# Side-chain substitutions in a nanobody designed against L-dopachrome isomerase

The target is L-dopachrome isomerase from a Pseudomonadota bacterium.

Target sequence: MPFLTVYTNATKINQKNFVEEISDLVAGELHKPVSYVVVNLQVSQAMAFGGETANRGALLEMKSIGFGDKNALAEALTKYVTDVTDVERSFVNIQFVDMKAADVALGGRTFG

Starting nanobody, numbered sequentially rather than by an antibody scheme: EVQLVESGGGLVQAGGSLRLSCVASGIDFDFALLAWYRQPPGNERDWVATIIGEDTAYADSVKGRFTVSRDNAKNTLYLQMNSLEPEDTATYYCWDINNDIWGQGTLVTVSS

Predicted complex (target, then binder):
Amino acid sequence: MPFLTVYTNATKINQKNFVEEISDLVAGELHKPVSYVVVNLQVSQAMAFGGETANRGALLEMKSIGFGDKNALAEALTKYVTDVTDVERSFVNIQFVDMKAADVALGGRTFG
Amino acid sequence: EVQLVESGGGLVQAGGSLRLSCVASGIDFDFALLAWYRQPPGNERDWVATIIGEDTAYADSVKGRFTVSRDNAKNTLYLQMNSLEPEDTATYYCWDINNDIWGQGTLVTVSS
């Protein structure tokens, strides 16, 4: 169950395309059906990177029950964000969280 | 205790078909996150297909030829393999992602 939250102060984002395209990317990289991917895009965020507020950046929280190659996923997510926004690679921050199936629910039932 | 047991492997001529089975015990099969992987001789395990509920995802190399399915009444995961090619020769494993449990594998050999 991949859950991706993207916080960013980047501007001029086509939000619908962003959430749809990154959902397909996550599904492909994690070898999971896209129907189980959830993406939440948080734009217009007050953000600081290294204590500075002038930089465009992103913080990604990528949670899943099981991961494959985290480096491959990190590269794919970073490339996508930098391709579709004015964020530079050095300002794309990603936190990976391995979830237990028992701590994830859908439709009123856990997966564990 | 969770156990997965694959069966249905064997020798088949190129162009032929096989159906693999993976019988699971000790799990809530209805909400299981299940996958097929394969390990060609001398290579790493490669993803083949994933099924969550009724939703599926396939590796590009098997799309259109392989079908993953499940029978919840029998606690059984299936992989129907059609139009087999010599490159499909591998030991096939089922994986319960929720519990991180693998089966023992079943060998498929495709002769030219």

All structures and binding effects are computed rather than measured, and may be mistaken.

## Trial 1. I52T

With I52T, predicted affinity for the target falls sharply relative to the starting design, which is the first reference. The binder's I52, in CDR2, rests against target M1, P33 and Y36, whereas the threonine variant cannot be placed on the target with confidence. Threonine is shorter than isoleucine and carries a hydroxyl, so it probably makes a poor partner for this largely nonpolar patch.

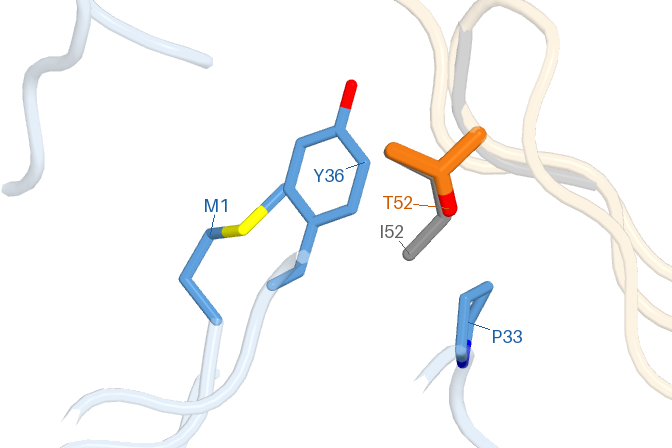
I52T, with the old side chain in gray, the new one in orange, and target M1, P33 and Y36 in blue. Only one of the repeated predictions is pictured each time, with dashes for its possible hydrogen bonds; a bond that most other predictions lack is treated as absent in the text.

## Trial 2. A57L

A57L is predicted to be unfavorable for binding. In the reference, this CDR2 alanine lies against target P33. Leucine keeps that contact and also reaches target H31 and K32, but the binder's D55 loses its packing against target Y36. The added bulk may shift the loop, so that new contacts come at the expense of a neighbor's fit.

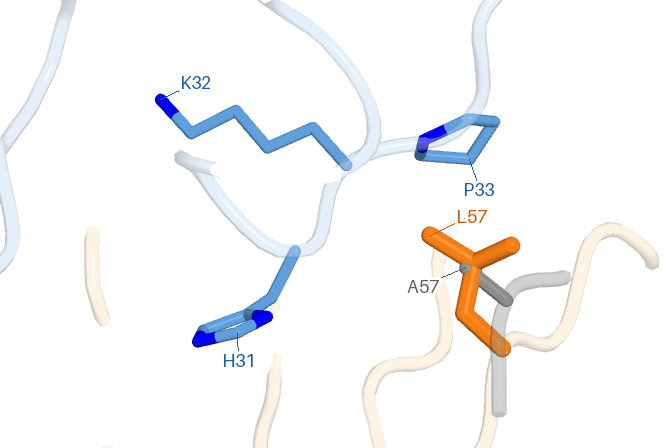
A57L beside target H31, K32 and P33.

## Trial 3. D55Y

Under the D55Y variant, interaction with the target is expected to be strongly disfavored. The CDR2 aspartate hydrogen-bonds to target S35 while lying against P33 and Y36; with tyrosine, no reliable complex emerges. A long aromatic side chain probably cannot put a hydrogen-bond acceptor where the compact carboxylate holds one.

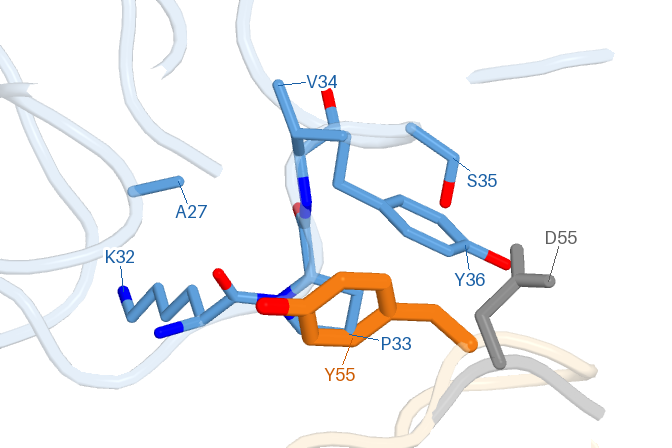
D55Y superimposed on the earlier design's pose, with target K32, P33, S35 and Y36 among the residues drawn.

## Trial 4. I52V

With I52V, predicted affinity stays about the same, and the starting design remains the reference. Valine preserves the packing against target P33 and Y36 but no longer reaches M1, which suggests that this last contact is dispensable. Because valine and threonine have nearly the same shape, the large loss in trial 1 is more plausibly due to polarity than to size.

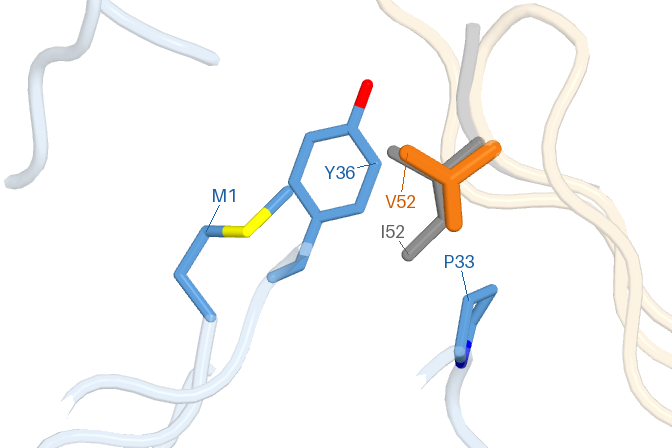
I52V near target M1, P33 and Y36.

## Trial 5. G53F

G53F is computed to be favorable for binding, and the variant becomes the reference. The CDR2 glycine only grazes target Y36, whereas phenylalanine packs against both Y36 and F111. Its ring probably covers aromatic surface that glycine, lacking a side chain, leaves unused.

Other binder residues gain contacts too: F31 meets target T110, I52 meets target K32, and D55 adds a hydrogen bond to target Y36. The benefit may therefore come partly from a better seating of the surrounding loops.

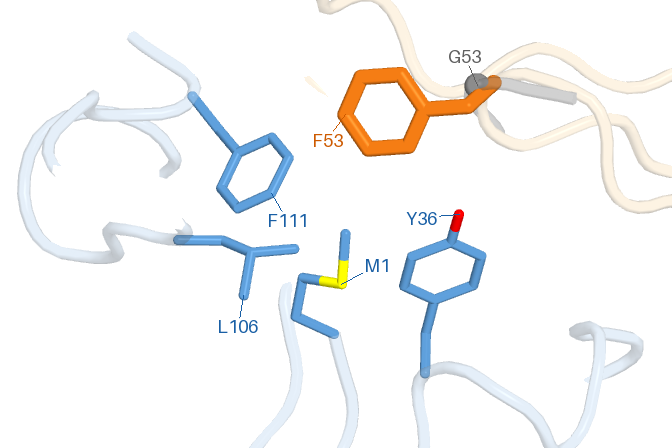
G53F among target M1, Y36, L106 and F111.

## Trial 6. D28N

When D28N is added to the G53F reference, interaction with the target is predicted to be disfavored. The binder's D28, in CDR1, forms a salt bridge with target R109; asparagine loses it and merely brushes target G112. Packing also shifts elsewhere, with the binder's F31 leaving target T110 and F111. Since asparagine is about the size of aspartate, the missing negative charge is the likeliest cause.

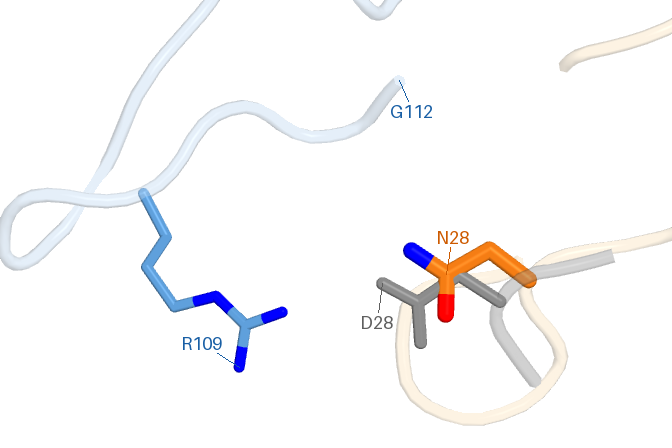
D28N with target R109 and G112.

## Trial 7. F31K

F31K lowers the modeled affinity for the target. The CDR1 phenylalanine lies along target R109, T110 and F111. Lysine instead packs against F111 and G112, and hydrogen-bonds to T110 and the backbone of G112. Meanwhile, the binder's D28 loses its salt bridge to target R109, and D55 its hydrogen bond to target S35. The new bonds apparently fail to compensate, and a positive charge may also sit poorly near the arginine.

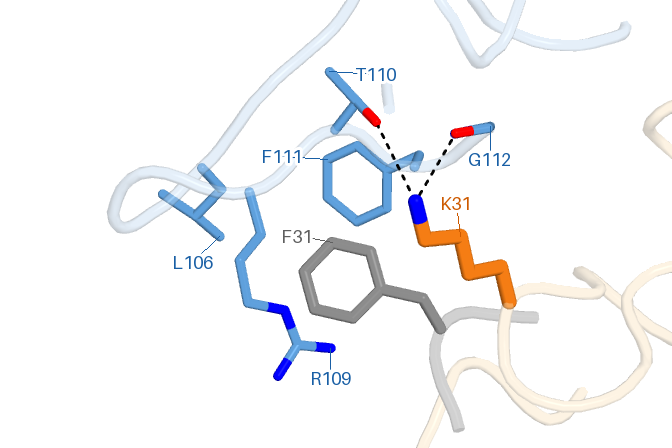
F31K alongside target L106, R109, T110, F111 and G112.

## Trial 8. A57M

A57M is expected to be unfavorable for binding. Methionine exchanges alanine's contact with target P33 for contacts with H31 and K32. Farther away, the binder's F31, L33 and I97 lose their packing against target T110, F111 and I65, respectively. Taken with A57L, this suggests that position 57 has little room, even for a flexible side chain.

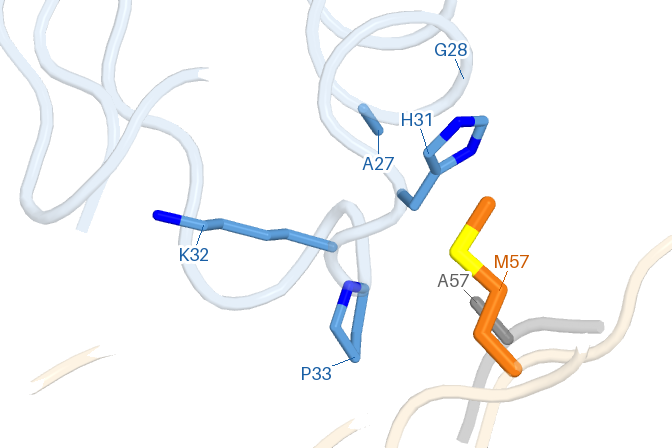
A57M with target A27, G28, H31, K32 and P33.

## Trial 9. D28Y

Under the D28Y variant, the computed interaction is heavily disfavored. Tyrosine makes only glancing contact with target R109, so the salt bridge is gone, and the binder's F31 again parts from target T110 and F111. An aromatic ring can in principle stack on arginine, but here it seems to offer no substitute for the charge pair.

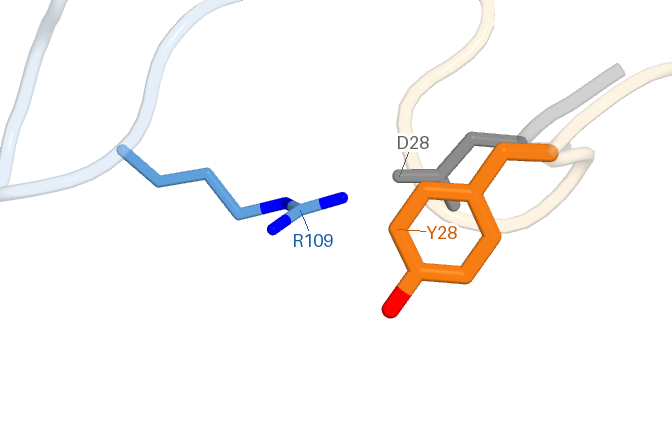
D28Y next to target R109.

## Trial 10. D55Q

With D55Q, predicted affinity worsens greatly. Glutamine still lies against target P33 and Y36, but forms neither of aspartate's hydrogen bonds to S35 and Y36. The binder's F31 also loses contact with target T110. Packing alone thus appears insufficient at position 55, although this substitution cannot separate the effect of added length from that of lost charge.

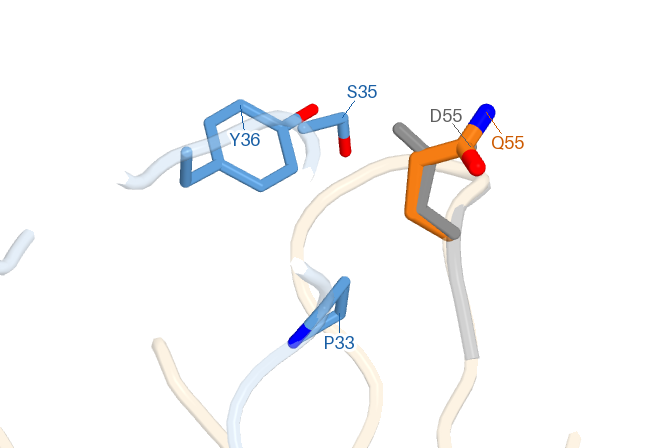
D55Q beside target P33, S35 and Y36.

## Trial 11. F31L

F31L is modeled as unfavorable for binding. Leucine retains the contact with target R109 but gives up T110 and F111. As with lysine, the binder's D28 loses its salt bridge and D55 its hydrogen bond to target S35. Hydrophobicity alone seems not to suffice, perhaps because the branched leucine cannot span this stretch of the target loop without displacing its neighbors.

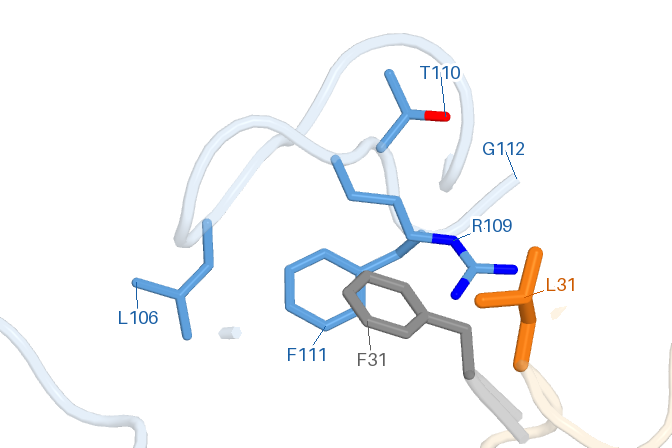
F31L near target L106, R109, T110, F111 and G112.

## Trial 12. T50V

Under the T50V variant, interaction with the target is predicted to be severely disfavored. The binder's T50, in CDR2, hydrogen-bonds to the backbone of target H31, and the valine variant yields no trustworthy binding geometry. Valine keeps threonine's shape but replaces the hydroxyl with a methyl group, which points to that hydrogen bond as the important feature. The preference is the reverse of that at position 52.

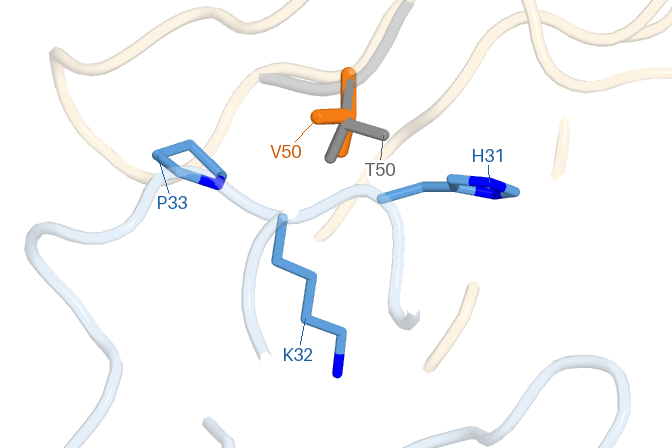
T50V superimposed on the earlier design's pose, with target H31, K32 and P33.

## Trial 13. F31M

F31M improves predicted affinity for the target, making G53F/F31M the reference. Methionine packs against target R109 and F111, giving up phenylalanine's contact with T110. Unlike lysine and leucine, it leaves intact both the salt bridge of the binder's D28 and the hydrogen bond from D55 to target S35. Its flexible, unbranched chain may follow the target loop with less strain, although the contacts alone do not explain its advantage over phenylalanine.

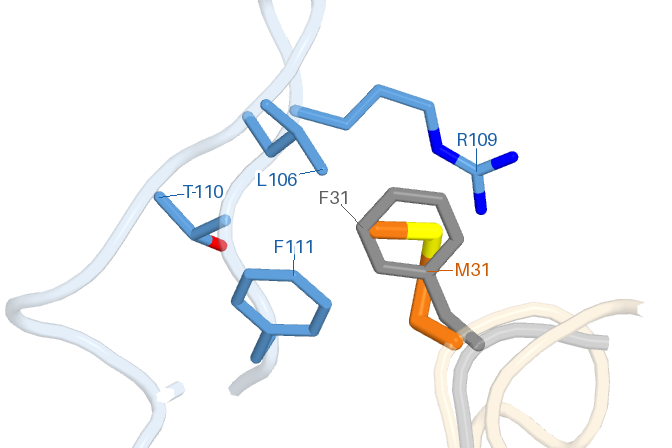
F31M alongside target L106, R109, T110 and F111.

## Trial 14. I97P

I97P is predicted to be highly unfavorable for binding relative to the new reference. The CDR3 isoleucine rests on target I65, whereas proline only skims I65 and G66. The binder's L33 also moves from target F111 to K32, and its I52 loses contact with that lysine. Proline restricts the backbone, so it may distort CDR3 as well as remove a hydrophobic contact.

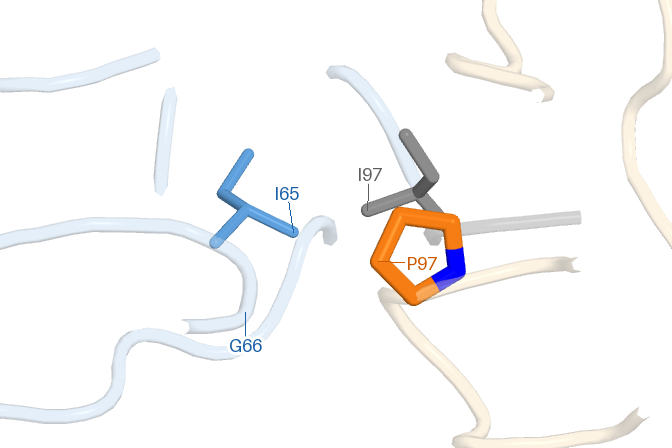
I97P with target I65 and G66.

## Trial 15. I52R

Under the I52R variant, the modeled interaction is strongly disfavored. In the reference, isoleucine fits against target K32, P33 and Y36; with arginine, the nanobody's placement becomes uncertain. A long, positively charged side chain probably suits neither the nonpolar surface nor the adjacent lysine, consistent with the earlier contrast between valine and threonine.

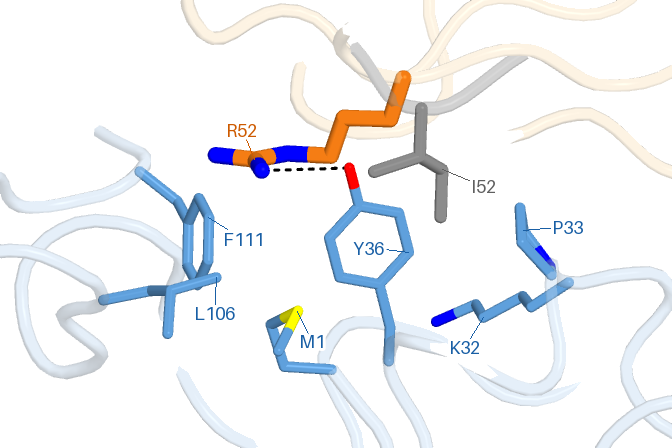
I52R among target M1, K32, P33, Y36, L106 and F111.

## Trial 16. D55R

With D55R, computed affinity drops steeply. No dependable arrangement of the complex is found, so arginine's contacts cannot be assigned. Aspartate is a short hydrogen-bond acceptor that engages target S35 and Y36, whereas arginine is a long donor of opposite charge and is unlikely to reproduce those bonds.

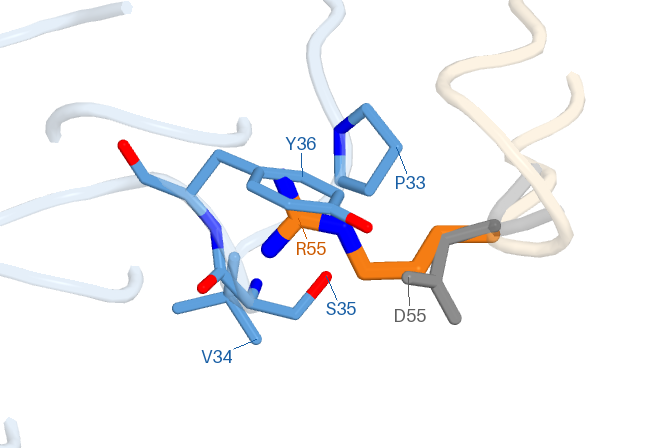
D55R superimposed on the earlier design's pose, with target P33, V34, S35 and Y36.

## Trial 17. D28W

D28W is expected to be very unfavorable for binding. Tryptophan forfeits the salt bridge with target R109 and makes only marginal contact with G112. Every replacement tried at position 28 removes the charge, but both aromatic residues incur a larger penalty than asparagine, which suggests an additional cost of bulk.

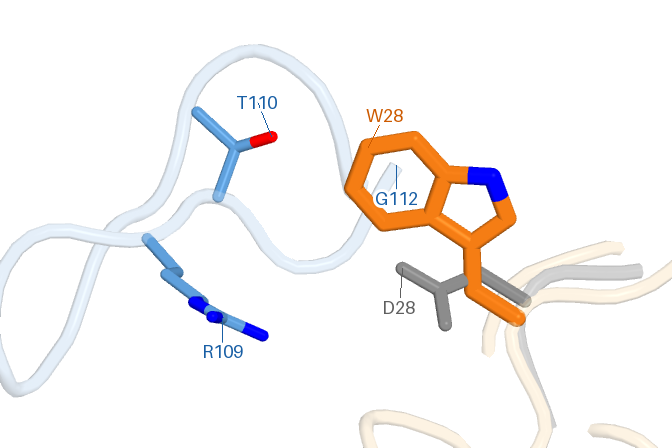
D28W near target R109, T110 and G112.

## Trial 18. D55W

Under the D55W variant, interaction with the target is predicted to be greatly disfavored. Tryptophan lies against target H31, K32 and P33, abandoning the hydrogen bonds to S35 and Y36. The binder's I52 and A57 both lose target P33, and its L33 loses target F111. The indole appears to crowd out its CDR2 neighbors while supplying none of aspartate's polar contacts.

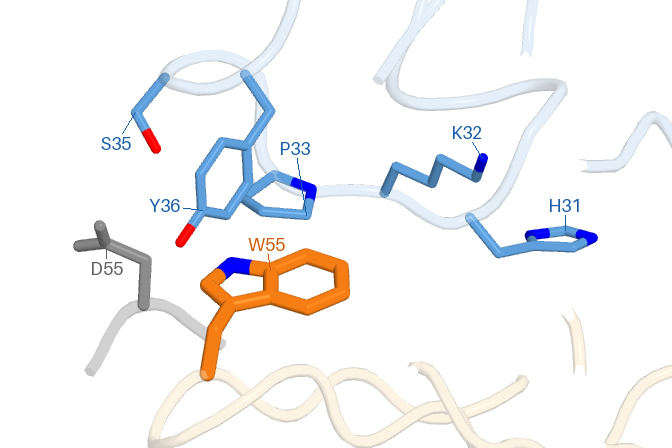
D55W with target H31, K32, P33, S35 and Y36.

## The resulting design and the target's preferences

The best design overall is F31M/G53F. Its predicted binding is far better than that of the starting nanobody, and its interface is modeled with moderate confidence.

Final sequence: EVQLVESGGGLVQAGGSLRLSCVASGIDFDMALLAWYRQPPGNERDWVATIIFEDTAYADSVKGRFTVSRDNAKNTLYLQMNSLEPEDTATYYCWDINNDIWGQGTLVTVSS

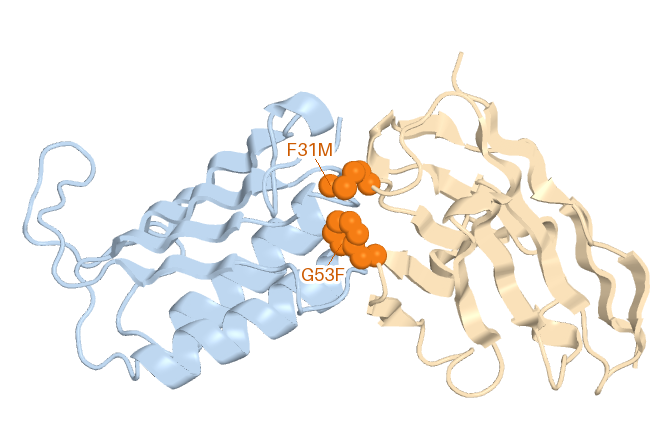
The whole final complex, with the target in pale blue, the binder in pale orange, and the substituted side chains M31 and F53 as orange spheres.

The predictions favor a binder that meets the target's loops with precise polar contacts surrounded by nonpolar packing. The polar positions are best left as they are: D28 for the salt bridge with target R109, T50 for the hydrogen bond to the backbone of target H31, and D55 for those to target S35 and Y36.

For packing, the predictions favor phenylalanine at binder position 53, against target Y36 and F111, and methionine at position 31, against target R109 and F111. Position 52 suits isoleucine or valine, position 57 a small alanine against target P33, and position 97 an isoleucine against target I65, although only proline is compared there. The binder's L33, W47 and N98 also contact the target, but their preferences are untested.

The changes predicted to harm binding are loss of the charge at 28 or the hydroxyl at 50, lysine or leucine at 31, polar or charged residues at 52, longer side chains at 55 and 57, and proline at 97. Overall, the predictions favor added bulk where it covers unused target surface and leaves the existing polar contacts and neighboring packing in place.